Client: How does a binder grip a surface where oily side chains lie among serines and charged residues? Covering the former is favorable, but burying polar groups costs them their water. The target is an Hpt domain-containing protein from Cryomorphaceae, and the binder is a helical minibinder of 64 residues.

Target sequence: MKNQIIDIEGLRRLSGNDEAFISEILKLYTDQAAKDVIELENGSSLEDWNSVRFVVHRMRSSAVPLGLKDLVVLLKKVEMKLKEDIYENVQSEIEKIIAISKHAIDDAKHQLSLTSA

Starting binder: MISKKVFENLLLVADFAKQLIQRFGPKIKKMKSPEEKLKWLIKIINFLIKYKELVIEEDEEEEQ

Predicted starting complex, target first:
């Protein structure tokens, strides 16, 4: 629990305690979130704000079922800023998004390792 | 008339539904049993219903 940021019990409730389905949701998250982090890093460094806006929206949709509330709030904040052409603090917020997302990916992989035993 | 907030929530649900279909569609297509296919489709539908409810609850907890 100390390094866990995914609300695994919440995911169990969403999935009807179906472990095979939960495993597939976790796999979906790890695969998609890893790609999104790369796209976000690239988009941010190029200041391609249209790509960044699209990626943060997709990341938000993926983060919701895992109960990543702080990440969801931050993703929504950046998405709304970019829709309004507001760029203040966006780079630092993206750095936080990436750090939290990497932590969540590691946690999701840990959760998957528990089901493979 | 759908409010802007409700519409944004529907877009979020639709995006996740797209991800689920992309992930599970090929897998379900390969399943031998129509009963097994139906089981998985029902799981996906039930998950999306609960996902929508979760998104609505998040908005009701609006920022202080």
């Amino acid at each position: 629990m100390k390094n866990q940021i995914i609300d695994i019990e919440g995911l169990r409730r969403l999935s009807g305690n179906d472990e095979a389905f939960i495993s597939e949701i976790l796999k979906l998250y790890t695969d998609q979130a890893a790609k999104d982090v790369i796209e976000l890093e690239n988009g941010s460094s190029l200041e391609d704000w249209n790509s960044v806006r699209f990626v943060v929206h997709r990341m938000r949709s993926s983060a919701v079922p895992l109960g990543l509330k702080d990440l969801v709030v931050l993703l929504k904040k950046v998405e709304m800023k970019l829709k309004e052409d507001i760029y203040e603090n966006v780079q630092s917020e993206i750095e936080k998004i990436i750090a939290i997302s990497k932590h969540a990916i590691d946690d999701a992989k840990h959760q998957l390792s528990l089901t493979s035993a | 008339m759908i409010s802007k907030k409700v519409f944004e929530n529907l877009l979020l649900v639709a995006d996740f539904a797209k991800q689920l279909i992309q992930r599970f569609g090929p897998k379900i297509k390969k399943m031998k049993s129509p009963e097994e296919k139906l089981k998985w489709l029902i799981k996906i539908i039930n998950f999306l219903i609960k996902y929508k409810e979760l998104v609505i609850e998040e908005d009701e907890e609006e920022e202080q």

Consultant: The structures and binding effects here are computed predictions, not experimental measurements. The binder's first helix runs past target Ser61, Leu28 and Glu24, while its second lies over target Phe21, Leu14 and Pro65. Mutations always refer to the binder.

Client: The first trial is Lys27Tyr, in the first helix, where the lysine forms a salt bridge with target Glu24. What happens?

Consultant: It scores below the start, which stays in place. The tyrosine finds no steady contact, and binder Arg23 now sits near the like charge of target Lys27. The lost salt bridge and that repulsion may both contribute.

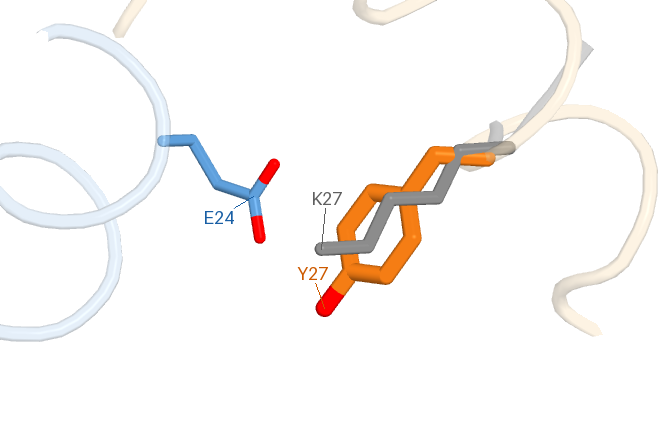
Lys27Tyr beside target Glu24, with the old side chain gray, the new one orange and target residues blue. Here and below, any dashes link polar atoms that lie close in one sampled model; only those that persist from model to model count as bonds in the text.

Client: What about Lys27Tyr/Lys50Met? Besides the bridge to target Glu24, this involves Lys50 in the second helix, which touches target Leu14 and hydrogen-bonds to the backbone of target Arg13.

Consultant: The pair scores far below the start. No reliable placement of the binder emerges, so there are no new contacts to interpret. Losing the backbone hydrogen bond may compound the first loss, though Lys50Met is not tried alone.

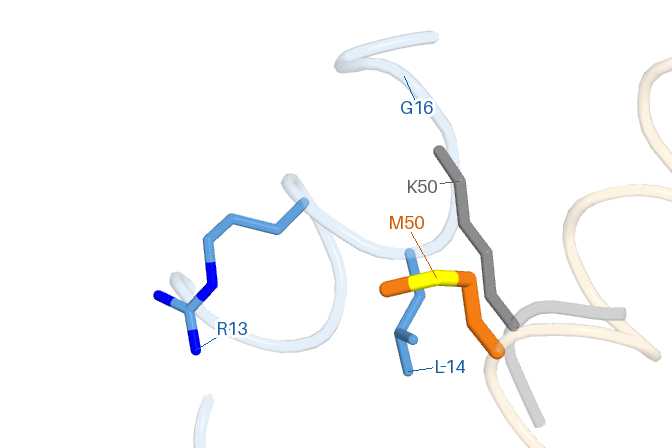
Lys50Met with target Arg13, Leu14 and Gly16.

Client: Phe47, in the second helix, nestles among target Leu11, Leu14, Phe21, Ile25 and Pro65. How does Phe47Gly fare?

Consultant: It scores far below the start. Glycine only grazes target Leu14, and binder Asp15 shifts its hydrogen bond from target Ser61 to His57. Removing the ring probably leaves a hydrophobic pocket empty, and glycine may also loosen the helix.

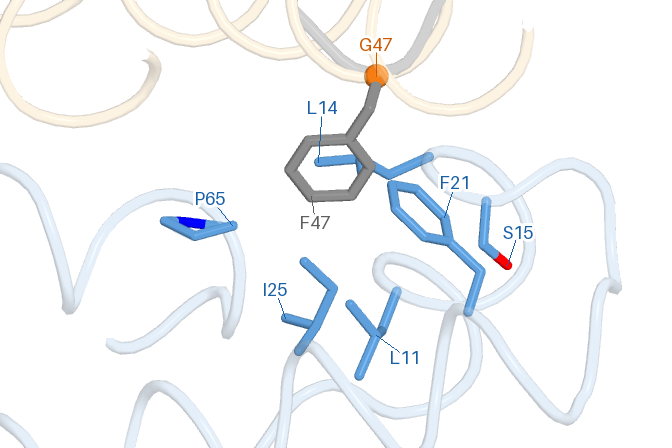
Phe47Gly among target Leu11, Leu14, Ser15, Phe21, Ile25 and Pro65.

Client: And Leu12Ile? That first-helix leucine rests on target Arg60 and Ser61.

Consultant: It scores about level with the start and is not kept. Isoleucine holds those contacts and adds target His57, while binder Phe47 reaches target Ser15. A hydrophobic side chain of the same size seems to serve equally well.

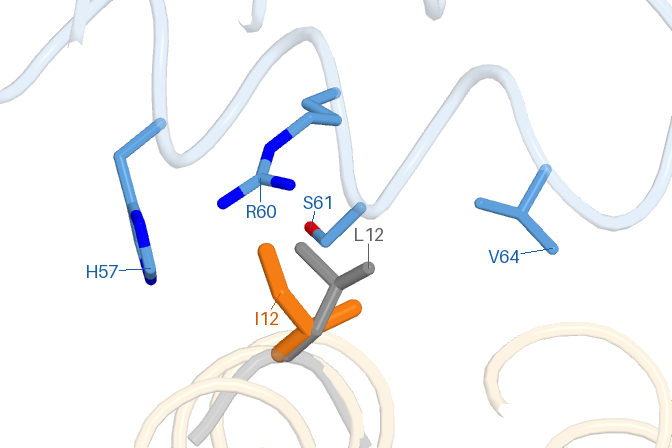
Leu12Ile with target His57, Arg60, Ser61 and Val64.

Client: Next is Leu12Val/Arg23Met. Leu12 has those same neighbors, and Arg23, also in the first helix, forms salt bridges with target Glu24 and Asp31 while lying against target Lys27 and Leu28.

Consultant: This scores far below the start. Valine retains only target Ser61, methionine only target Leu28, and binder Gln19 loses its hydrogen bond to target Ser62. Thinner packing and lost charge pairing are plausible causes, but the blame cannot be divided between the mutations.

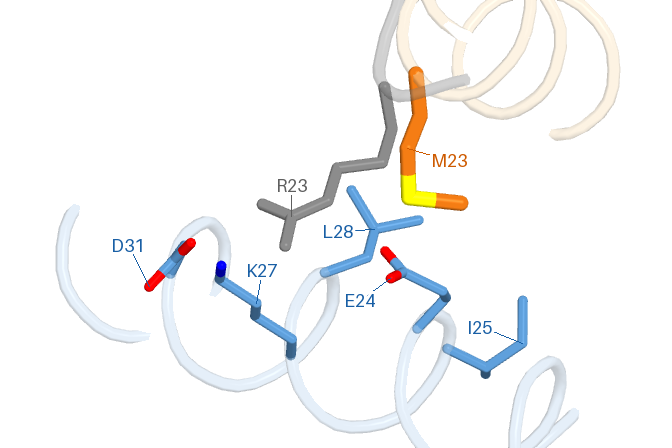
Arg23Met with target Glu24, Ile25, Lys27, Leu28 and Asp31.

Client: What if Arg23Phe alone replaces that arginine, with its bridges to target Glu24 and Asp31?

Consultant: That scores far above the start and becomes the best design so far. The ring lies against target Glu24, Lys27 and Leu28. The arginine's bridges disappear, as do the contact of binder Leu54 with target Val64 and the bridge from binder Asp59 to target Lys76. A likely explanation is that the leucine and the carbon stems of the charged residues form a surface suited to a flat ring, while exposed salt bridges are worth little in water.

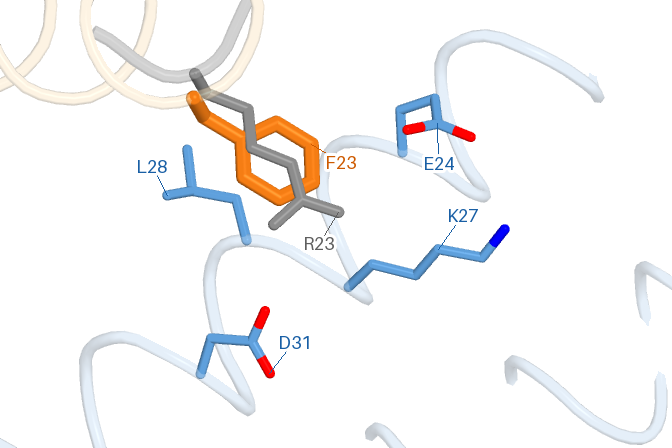
Arg23Phe with target Glu24, Lys27, Leu28 and Asp31.

Client: With Phe23 carried forward, what does Tyr51Lys do? This second-helix tyrosine covers target Val64 and Pro65 and hydrogen-bonds to the backbone of target Ser61.

Consultant: It scores far below the best design so far, and the binder's position becomes uncertain. Presumably a flexible, charged lysine cannot replace a ring that both covers nonpolar surface and positions a hydroxyl.

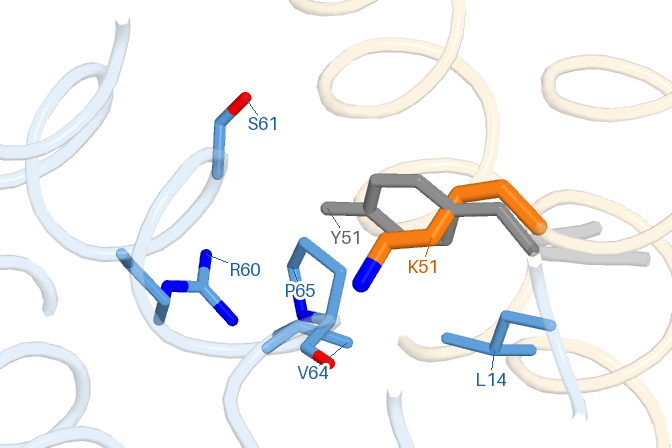
Tyr51Lys laid onto the earlier design's pose, with target Leu14, Arg60, Ser61, Val64 and Pro65.

Client: Then comes Asp15Ser/Leu54Lys. Asp15, in the first helix, touches target His57, Arg58 and Ser61, and Leu54, in the second, now touches target Leu14.

Consultant: The pair scores above the best design so far, so both mutations join Phe23. Serine hydrogen-bonds to target Ser61, and lysine spans target Leu14 and Val64. Binder Phe24 regains target Ile25, while binder Phe16 and Ile44 ease away from target Ser62 and Phe21, respectively. A small neutral group may be easier to bury than a carboxylate, and lysine's long stem can still pack, but neither mutation is isolated.

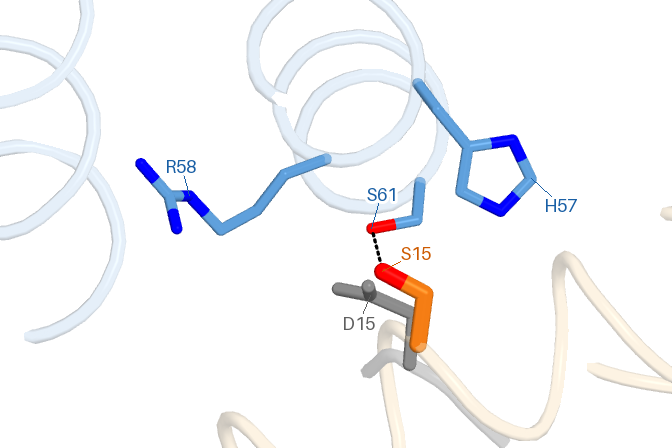
Asp15Ser with target His57, Arg58 and Ser61.

Client: How about Phe24Lys/Phe47Lys? Phe24, in the first helix, contacts target Phe21, Glu24 and Ile25, and Phe47 occupies its pocket between target Leu14, Phe21 and Pro65.

Consultant: It scores far below the best design so far, with no dependable bound arrangement. Putting charges against hydrophobic surface is probably costly, although each position's share is unknown.

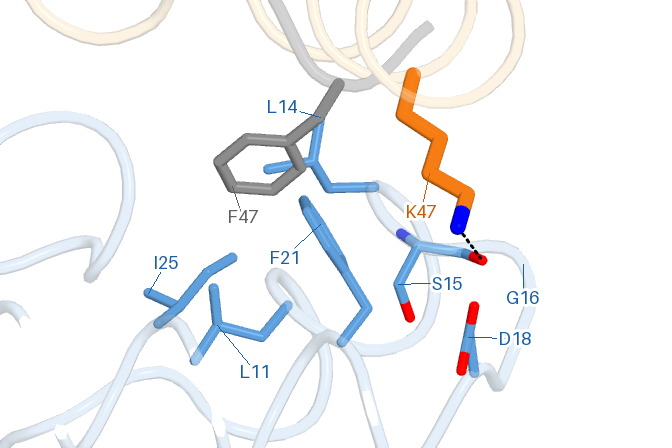
Phe47Lys with nearby target residues, including Leu11, Leu14, Phe21 and Ile25.

Client: And Phe24Leu/Glu58Gln? Phe24 has the contacts just described, while Glu58, in the second helix, merely brushes target Val64 and Lys69.

Consultant: The two designs score about the same, so nothing is carried forward. Leucine keeps only target Glu24, and glutamine stays peripheral, near target Val64 and Val72. Binder Gln19 gains target Leu28 and Arg58, and binder Phe16 regains target Ser62, which may offset the missing ring.

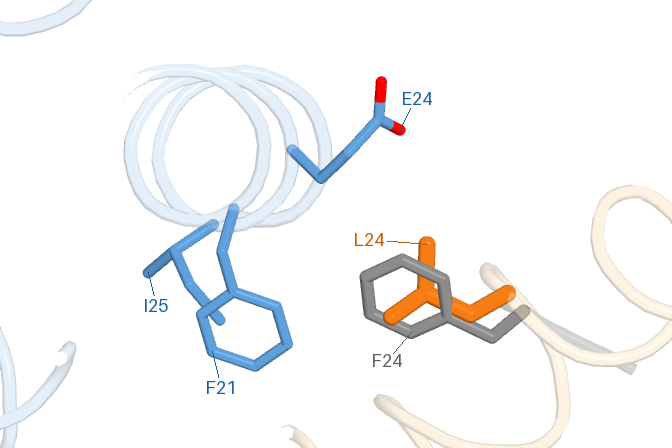
Phe24Leu with target Phe21, Glu24 and Ile25.

Client: Phe16Leu/Phe23Met changes two first-helix rings. Phe16 sits on target Leu28, Ser61 and Pro65, and Phe23 on target Glu24, Lys27 and Leu28. What follows?

Consultant: This variant scores far below the best design so far. Methionine keeps the same neighbors, but leucine hardly reaches target Ser61 and Pro65. Binder Gln19 loses its bond to target Ser62, and binder Phe24 and Phe47 also shed some packing. The contacts suggest a gap at position 16, though either mutation could be responsible.

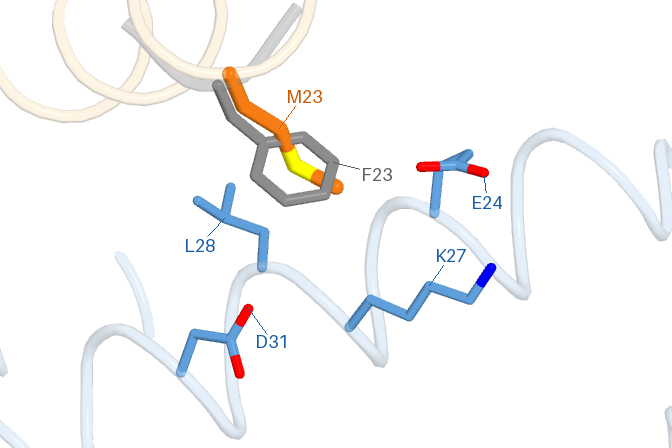
Phe23Met with target Glu24, Lys27, Leu28 and Asp31.

Client: What of Lys43Leu/Lys50Arg, in the second helix? Lys43 forms a salt bridge with target Asp18 and leans on target Phe21, while Lys50 touches target Leu14.

Consultant: It scores on a par with the best design so far, which stands. Leucine touches the same residues without the bridge, and arginine adds a hydrogen bond to the backbone of target Leu14. Either the bridge matters little or the gains balance its loss.

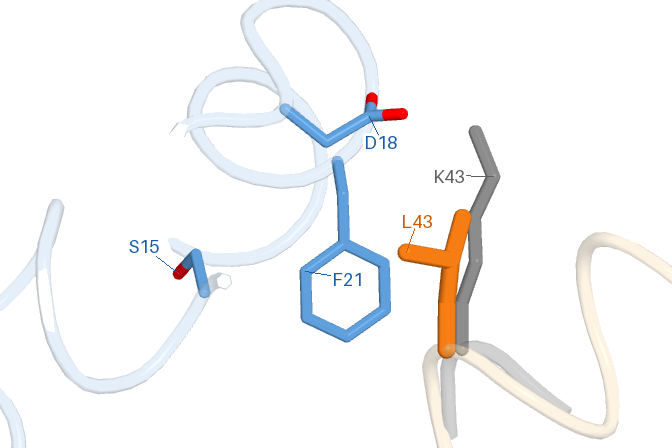
Lys43Leu with target Ser15, Asp18 and Phe21.

Client: Leu20, in the first helix, only skims target Ile25 and Leu28. How does Leu20Ile do?

Consultant: It scores about level and is not adopted. Isoleucine settles against target Leu28 and binder Phe16 touches target Ser62, but binder Gln19 loses its bond to that serine. These small changes may cancel.

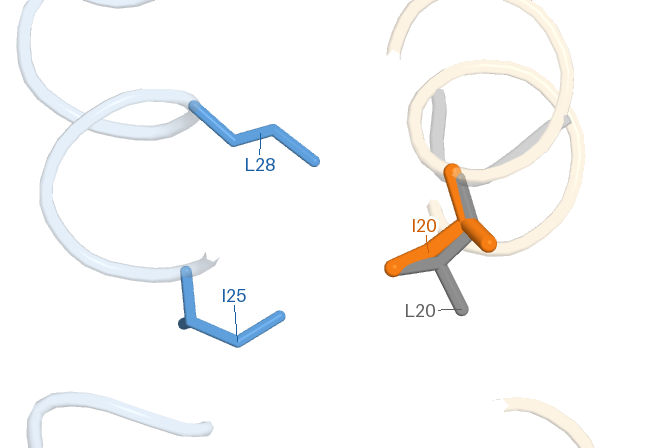
Leu20Ile with target Ile25 and Leu28.

Client: Consider Ser15Ala/Phe47Val. Binder Ser15 hydrogen-bonds to target Ser61, and Phe47 contacts target Leu11, Leu14, Ser15, Phe21, Ile25 and Pro65.

Consultant: Together they score far below the best design so far. Alanine loses the hydrogen bond and just grazes target His57 and Ser61, while valine reaches only target Leu14 and Phe21. An underfilled pocket would agree with the glycine result, but the missing hydroxyl may also matter.

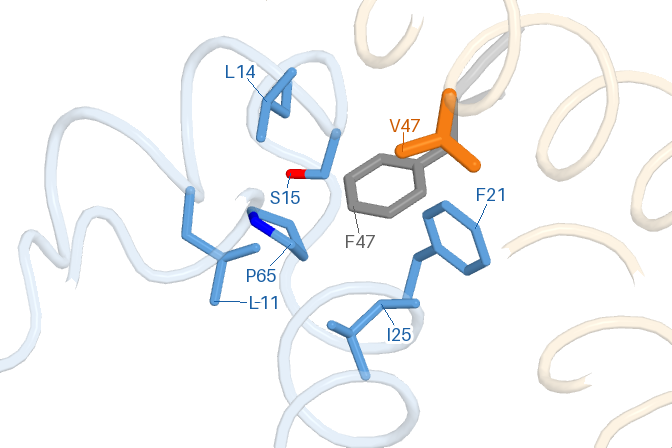
Phe47Val among target Leu11, Leu14, Ser15, Phe21, Ile25 and Pro65.

Client: What about Phe24Leu/Ile44Val? Phe24 lies on target Phe21, Glu24 and Ile25, and Ile44, in the second helix, is at the edge of target Phe21.

Consultant: The score is essentially unchanged, and the best design so far stays. Leucine touches target Phe21 and Glu24, and valine remains marginal. Binder Gln19 and Leu20 pick up target Leu28, though Gln19 loses a bond to the backbone of target Arg58. Position 24 again appears to tolerate leucine.

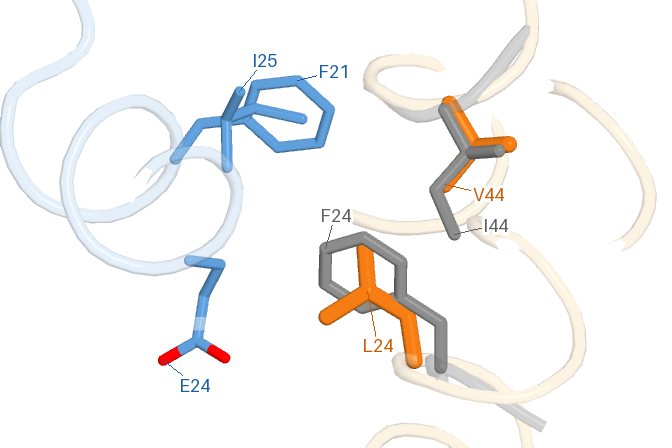
Phe24Leu/Ile44Val with target Phe21, Glu24 and Ile25.

Client: And Glu8Gln/Phe23Tyr? Glu8, early in the first helix, forms a salt bridge with target Lys83, and Phe23 covers target Glu24, Lys27 and Leu28.

Consultant: It scores about even with the best design so far and is not retained. Glutamine hydrogen-bonds to target Lys83. Tyrosine keeps the ring's contacts and adds a hydrogen bond to target Glu24, while binder Phe24 loses target Ile25. Both replacements seem to preserve the roles of the old residues.

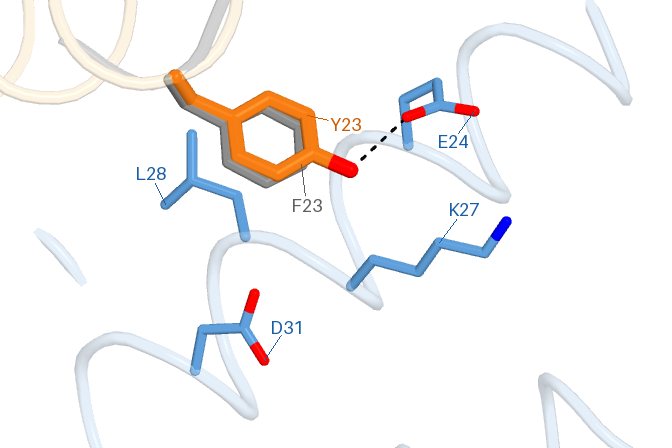
Phe23Tyr with target Glu24, Lys27, Leu28 and Asp31.

Client: Which design is best overall?

Consultant: The one carrying Asp15Ser/Arg23Phe/Leu54Lys. It scores far above the start, and its interface is predicted with confidence.

Final binder: MISKKVFENLLLVASFAKQLIQFFGPKIKKMKSPEEKLKWLIKIINFLIKYKEKVIEEDEEEEQ

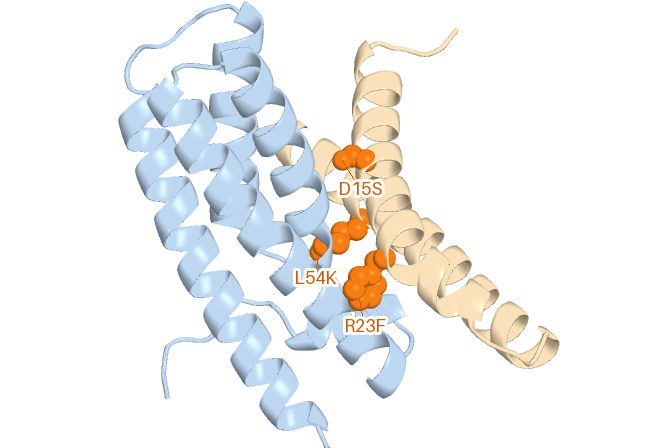
The whole final complex, with the target pale blue, the binder pale orange and side chains that differ from the start as orange spheres.

Client: So what does this target want from a binder?

Consultant: The predictions favor large rings on its nonpolar surfaces. Single mutations give the clearest support for binder Phe47 in the pocket around target Leu14, Phe21 and Ile25, binder Tyr51 over target Val64 and Pro65, and binder Phe23 against target Glu24, Lys27 and Leu28, where tyrosine also appears acceptable. Binder Phe16 probably belongs with them, though it changes only in a pair.

Around those rings, the predictions favor binder Lys27 paired with target Glu24, and the combination of binder Ser15 beside target Ser61 with binder Lys54 over target Leu14 and Val64. Binder Gln19 supplies modelled hydrogen bonds but is never varied. There is latitude for isoleucine at binder positions 12 and 20, leucine at 24 and valine at 44. The changes to avoid, for predicted binding, are shrinking Phe47, putting lysine in place of the central rings, and giving up a polar contact without gaining packing in return.